# A minibinder against a universal stress protein from Acidaminobacter

The binder covered a largely hydrophobic surface of its target, a nucleotide-binding universal stress protein of the UspA family from Acidaminobacter. This surface comprised one helix, the neighbouring C-terminal strand, and the helix end and loop leading into that strand.

Target sequence: MRKLLVPIDSNTLPDSLKKLLEDFVAVMDYEVTLIYVTPISRNQVHGDLMAFREENEALFEDLAKNMLSEVEAELKAVGIERIQKVHVMGDPAEEILKFAEAGEFHSIAMNSRGMSAVKRLLIGSVTNKIVHHATIPVIVVK

Starting binder sequence: DLLERLREEFPGMNLYFNEEDKSLEARFDGSPFEFIFRESEEEIIKSVKEIYRAYKKILERRR

Modelled complex:
């Protein structure tokens, strides 16, 4: 059984990424881990921002849980049943890379947000950072 | 070198080494996705073999 890390940033997956998962999960025997990162980092502590984070932690957890559950439902609808859900707070690229290394993931699957092959360098900032720093395979869907 | 070995063993893949990123990139013709590897040579060979076999099986299921 192989572990696949799938970062999300909304309550749905892009169609191309969903099709990738539908095709590869059965063939590769993947367990899918959905990860959402609330982009509020303790390392950027400034008085009002840190207090805001602490006062709203339960709200951020609830929002993330709902988002993850909606994506999970989409994947279950196409026959993907082995799904884990993870929420963390921090810098998205840093947290995703850290989690991938700690969890012994086989690969990370991400969407390039519609970048053309000719303009690959204009991919999303989080995807670009993951591609540049990941030590496991990264699957990028256009 | 690693690229030539992979091209010989897996002729259906388009392989490119990105010098700026220090990464190996792989794509099948007509595929909407790209694989990016920054592992050791031994791990890259293993991963490419797995992905090649998986993609061939996916194509067979689409027929």
């Amino acid at each position: 059984m192989r572990k696949l890390l799938v970062p999300i940033d909304s309550n749905t997956l892009p169609d191309s990424l969903k099709k990738l998962l539908e095709d590869f999960v059965a063939v590769m025997d993947y367990e899918v881990t959905l990860i959402y990162v609330t982009p509020i980092s303790r390392n950027q502590v400034h008085g009002d921002l840190m207090a805001f984070r602490e006062e709203n932690e339960a709200l951020f957890e609830d929002l993330a849980k709902n988002m993850l559950s909606e994506v999970e439902a989409e994947l279950k609808a196409v026959g993907i049943e082995r799904i884990q859900k993870v929420h963390v707070m921090g810098d998205p690229a840093e947290e995703i890379l850290k989690f991938a290394e700690a969890g012994e993931f086989h690969s990370i699957a991400m969407n390039s947000r519609g970048m053309s092959a000719v303009k690959r360098l204009l991919i999303g900032s989080v995807t670009n950072k993951i591609v540049h720093h990941a030590t496991i395979p990264v699957i990028v869907v256009k | 070198d690693l690229l030539e070995r992979l091209r010989e063993e897996f002729p259906g893949m388009n392989l490119y080494f990105n010098e700026e990123d220090k990464s190996l990139e792989a794509r099948f013709d007509g595929s909407p996705f790209e694989f990016i590897f920054r592992e050791s040579e031994e791990e890259i060979i293993k991963s490419v073999k797995e992905i090649y076999r998986a993609y061939k099986k996916i194509l067979e299921r689409r027929r």

All structures and binding outcomes described here were computed, and none was measured. In the starting model, a binder strand paired with target V138 and V140, while the binder's second helix lay across target D23, F24, V27 and M28. Each variant was made from the running best, initially the starting design, and compared with it.

## The binder helix and the strand beside it

The first variant, Y55L, replaced a helix tyrosine that had no steady contact with the target. The model suggested that this edit hindered recognition, although L55 now touched target F24. The contacts did not explain the loss.

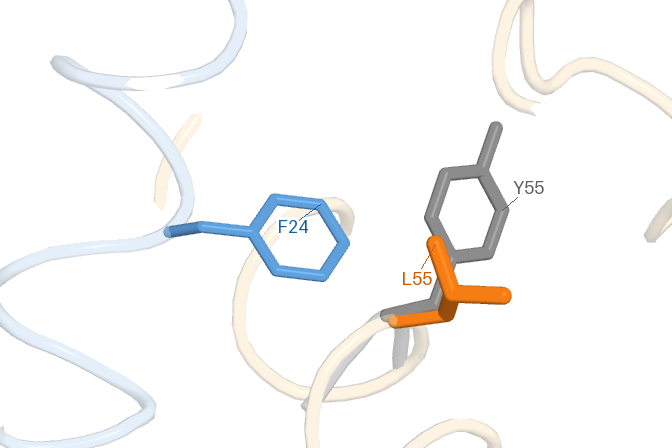
Y55L beside target F24, with the old side chain in gray, the new one in orange and target residues in blue. Only one of the repeated predictions is pictured each time, with dashes for its possible hydrogen bonds; some don't hold up in repeat predictions, and the text doesn't count them.

In P32K+E34L+E39S+I58M, binder P32 and E34 had made backbone hydrogen bonds to target K142 and V140, E39 had rested on target P137, and I58 on target D23, F24 and V27. The combination was predicted to be very harmful to binding. No reliable pose emerged, and no single edit could be blamed.

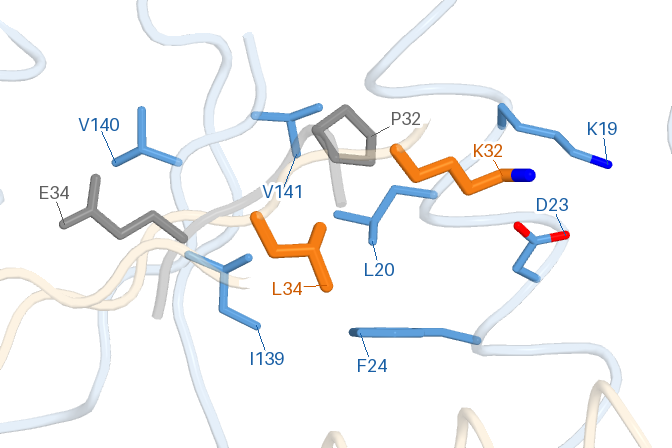
E34L and P32K near target L20, F24, V140 and V141.

A54Q enlarged a helix alanine that sat against target F24 and M28. It amounted to a large downgrade in predicted binding, and the binder could not be placed with confidence. The methyl group probably occupied a space too tight for a longer, polar side chain.

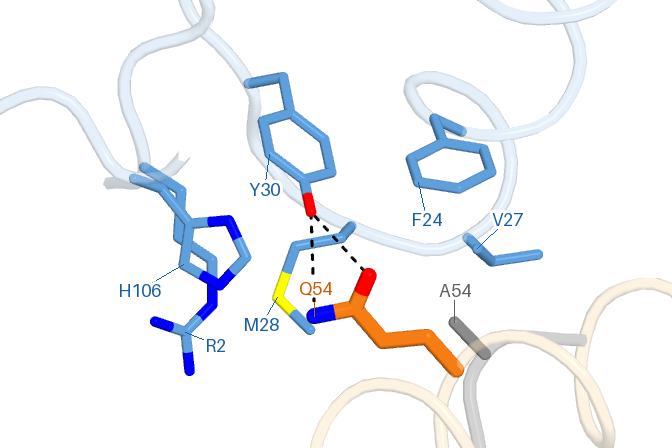
A54Q among target F24, V27 and M28.

One turn along, I58Y altered the isoleucine lying on target D23, F24 and V27. Bearing this substitution, the binder was expected to bind far less strongly. It again lacked a dependable pose, perhaps because the ring did not fit between the helices.

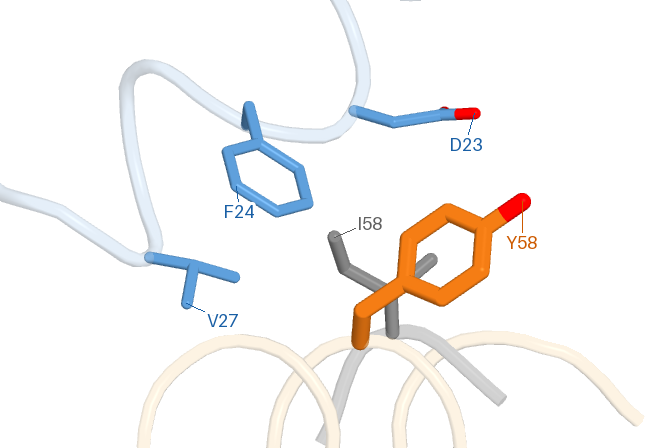
I58Y facing target D23, F24 and V27.

## The polar rim and the hydrophobic centre

E25Q removed the charge from a residue in the binder's second strand that formed a salt bridge with target R120. The model suggested that recognition was essentially unaffected. The bridge disappeared, as did a hydrogen bond from binder D21 to target H132, so these polar contacts apparently contributed little. The edit was not kept.

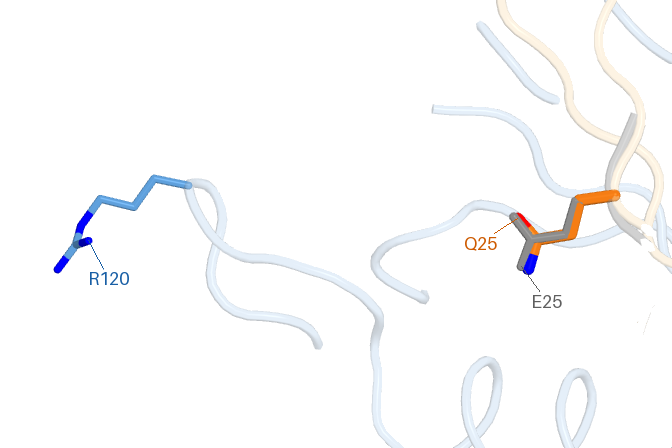
E25Q beside target R120.

F35R+F37I+E50D+I58Y spanned strand and helix. Binder F35 had contacted target F24 and I139, and F37 target P137; E50 had formed a salt bridge with target R2 and a hydrogen bond with target H106, while I58 lay on the target helix. For predicted binding, the set was very harmful, leaving no credible pose. I58Y had done as much alone, so the cost of the other edits remained unknown.

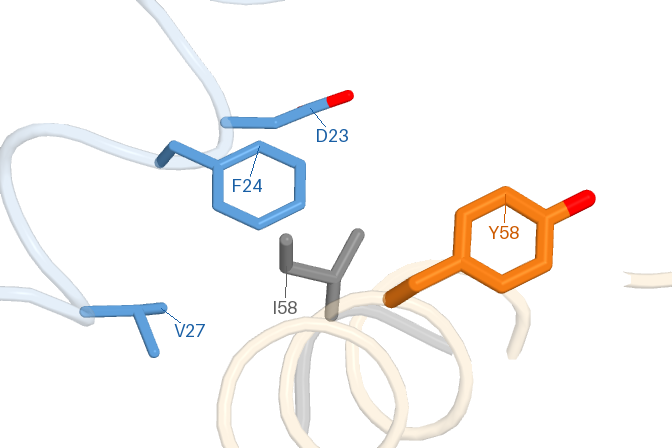
I58Y near target D23, F24 and V27, with the variant laid onto the earlier design's pose.

F33Y+E34M+F35D+E50P changed the same F35 and E50, along with E34 in the strand pairing and F33, a loop residue nestled against target L20, F24 and V141. This was a severe downgrade in computed binding, with no trustworthy placement. An aspartate on a hydrophobic patch and a proline within a helix were both plausible causes, but neither was tested alone.

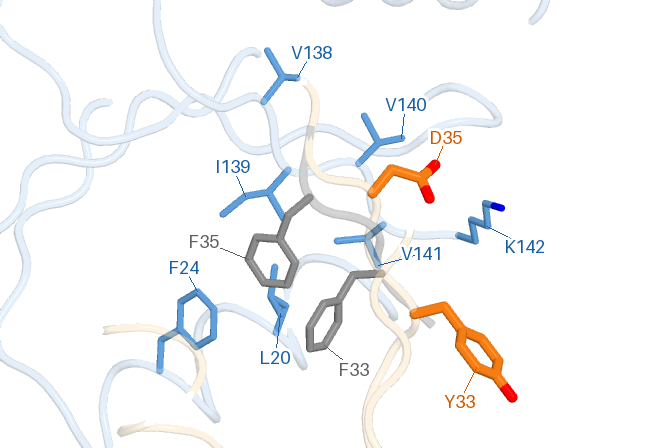
F33Y and F35D near target L20, F24, I139 and V141.

I58L exchanged the isoleucine on target D23, F24 and V27 for its isomer. With this edit, the binder was predicted to bind less strongly. Leucine kept D23 and F24 but lost V27, while binder I36 gained contact with target V140. Together with I58Y, this implied that the site was sensitive to shape as well as hydrophobicity.

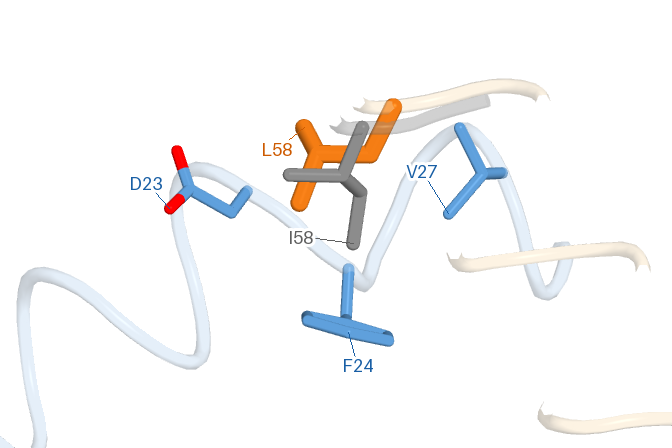
I58L against target D23, F24 and V27.

## The paired strand and its flanking loops

E39M replaced the loop glutamate resting on target P137. The model suggested that it enhanced recognition, and the variant became the running best. Methionine reached target I136 as well as P137, and binder P32 gained contact with target V141. A flexible, nonpolar side chain probably suited these hydrophobic residues better than a carboxylate did.

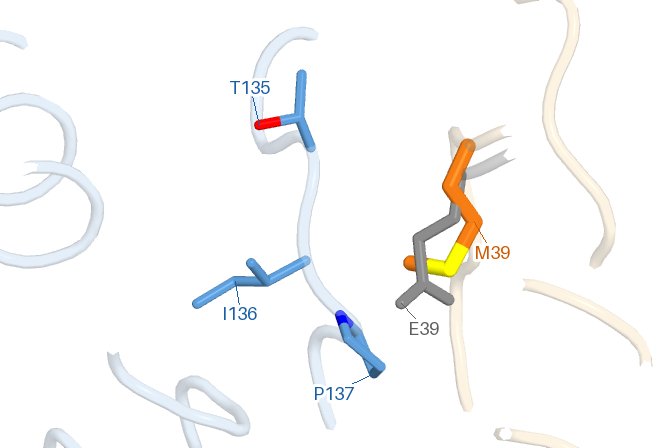
E39M beside target T135, I136 and P137.

Next came F33W+E34L+I36V+E41P. Binder F33 had touched target L20, F24 and V141, E34 had paired with target V140, and I36 had paired with target V138 while touching V131 and V140. E41, in the helix, had no steady contact. For predicted binding, the combination was highly beneficial, and all four edits were carried forward.

Tryptophan retained the phenylalanine's contacts and added target D23. Both backbone pairings survived, V36 kept target V131 but lost the packing against V140, and P41 made no lasting contact. The larger ring may have covered the target helix better, although no edit was isolated.

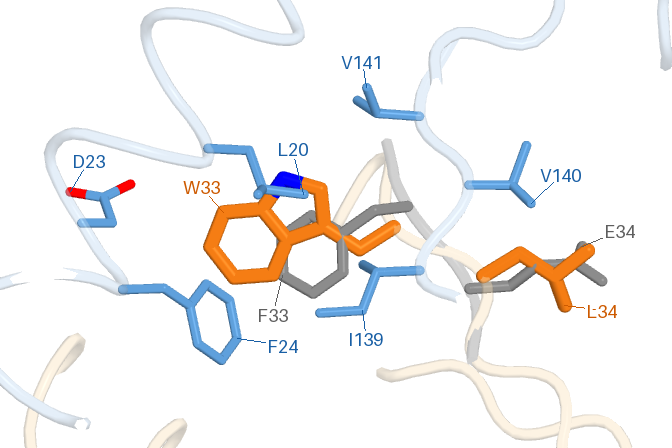
F33W and E34L near target L20, D23, F24, V140 and V141.

L34Y+R38F+S47E+E50I altered the strand residue paired with target V140, a serine grazing target P137, and the glutamate bonded to target R2 and H106. It also replaced binder R38, which lay on target H132 and hydrogen-bonded to the backbone of V131, H132 and A134. The result was a major downgrade in modelled binding, with no convincing pose. Losing the polar bonds of R38 and E50 could have contributed.

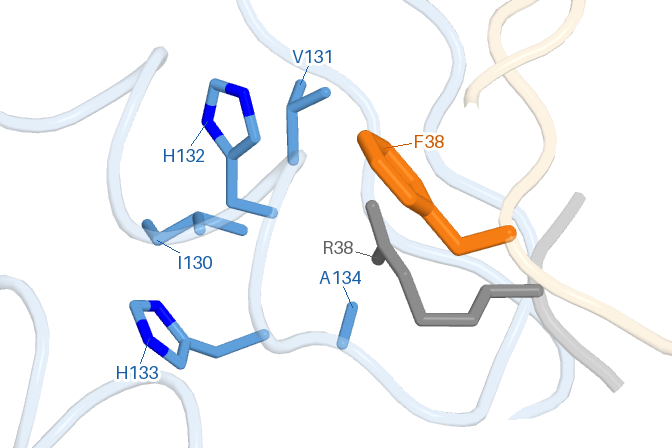
R38F near target V131, H132 and A134.

L34W+V36I+E50F+R62A changed the strand residues paired with target V140 and V138, E50 again, and binder R62, which formed a salt bridge with target D23 but lay near the like charge of target K19. Carrying these edits, the binder was expected to bind much less strongly. The strand pairing held, F50 contacted target R2, M28, Y30 and H106, and binder R61 reached target V27, but A62 lost touch with the target. The added packing may not have repaid the lost salt bridges, though the edits could not be separated.

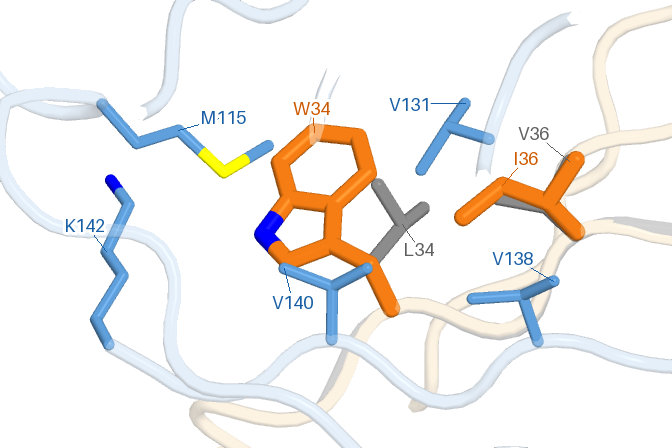
V36I and L34W near target V131, V138, V140 and K142.

## The helix face and the loops alongside

I51F enlarged a helix residue that had made no steady target contact. The model suggested improved recognition, and this variant became the running best. The ring reached target M28, H106, P137 and I139, while binder E50 added packing against target R2 and binder A54 against target V27. Phenylalanine probably filled a hollow between the target's helix and strand that isoleucine could not reach.

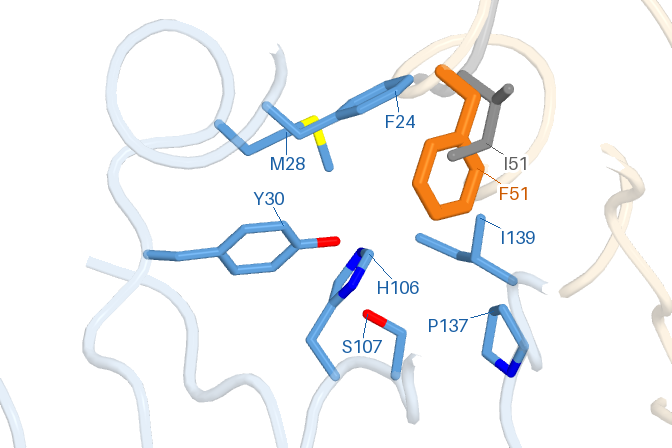
I51F among target M28, H106, P137 and I139.

A54R replaced the alanine now lying on target F24, V27 and M28. It was predicted to be very harmful to binding. Of those contacts, arginine kept only M28, and its charge approached target R2. Binder F51 traded target M28 for F24, and binder R61 touched target A26. As with glutamine, bulk was the likely problem, perhaps compounded here by repulsion.

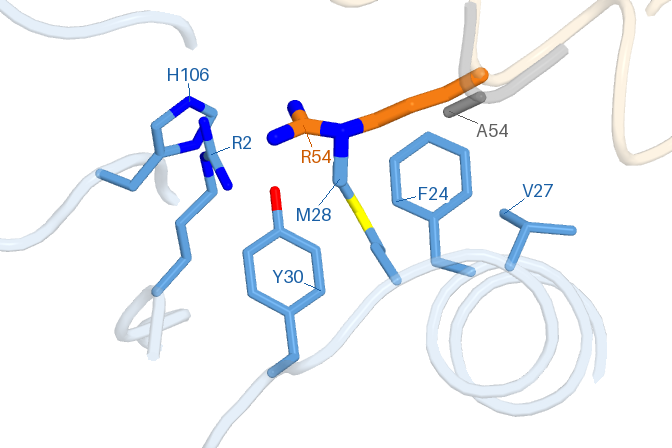
A54R near target R2, F24, V27 and M28.

R38N shortened the loop arginine that lay on target H132 and bonded to the backbone of V131 and H132. This was a large downgrade in expected binding. Asparagine instead bonded to the backbone of target A134 and touched T135. The pose shifted, and despite some new contacts, binder W33 left target L20, D23 and F24. Arginine's reach and charge probably anchored the binder at the exposed carbonyls ending that target helix.

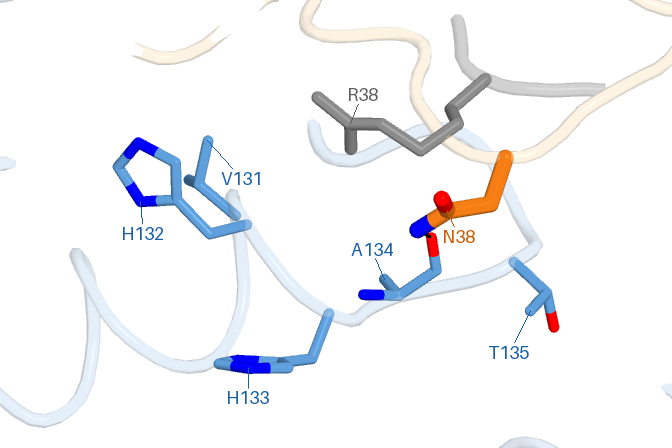
R38N near target V131, H132, A134 and T135.

In W33Y+M39H+A54Y+K57I, binder W33 had covered target L20, D23 and F24, M39 target I136 and P137, A54 target F24, V27 and M28, and K57 target V27. With these substitutions, the binder was predicted to bind far less strongly. Y33 kept the tryptophan's contacts, added target V141 and hydrogen-bonded to D23, but H39 moved to target T135, Y54 lost F24, and I57 only brushed V27. Crowding at position 54 would fit the earlier variants, although it was not isolated here.

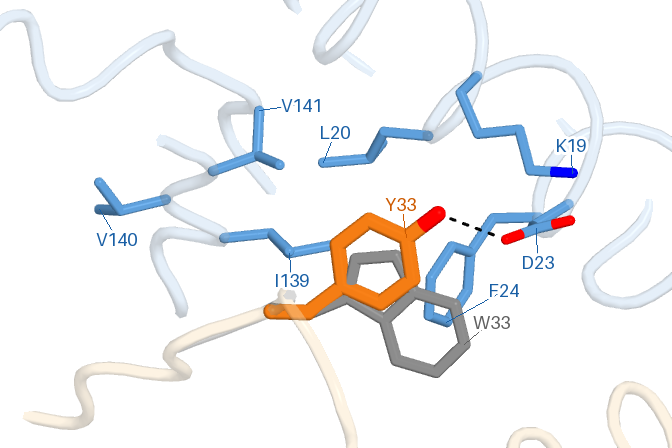
W33Y near target L20, D23, F24 and V141.

## What the target wants from a binder

The best design carried F33W+E34L+I36V+E39M+E41P+I51F. Its interface was modelled with confidence, and its predicted binding was far better than that of the starting design.

Final binder sequence: DLLERLREEFPGMNLYFNEEDKSLEARFDGSPWLFVFRMSPEEIIKSVKEFYRAYKKILERRR

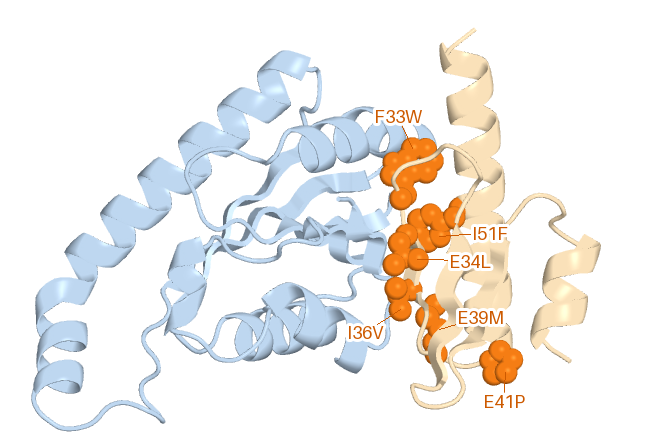
The final complex, with the target in pale blue, the binder in pale orange and side chains that differ from the start as orange spheres.

The predictions favored a binder strand paired through positions 34 and 36 with target V140 and V138, surrounded by nonpolar side chains. These included W33 and F35 around target F24, and F37 and M39 at target P137; only the methionine was tested alone. On the binder helix, they favored phenylalanine at 51 to span target M28 and I139, a small alanine at 54, isoleucine at 58, and tyrosine over leucine at 55.

Among polar residues, the predictions favored arginine at 38 against the target backbone near H132. Glutamate at 50, facing target R2 and H106, appeared worth keeping, though it was only ever changed alongside other residues, whereas the salt bridge from binder E25 seemed dispensable. The edits to avoid were those that enlarged position 54, reshaped position 58 or shortened position 38.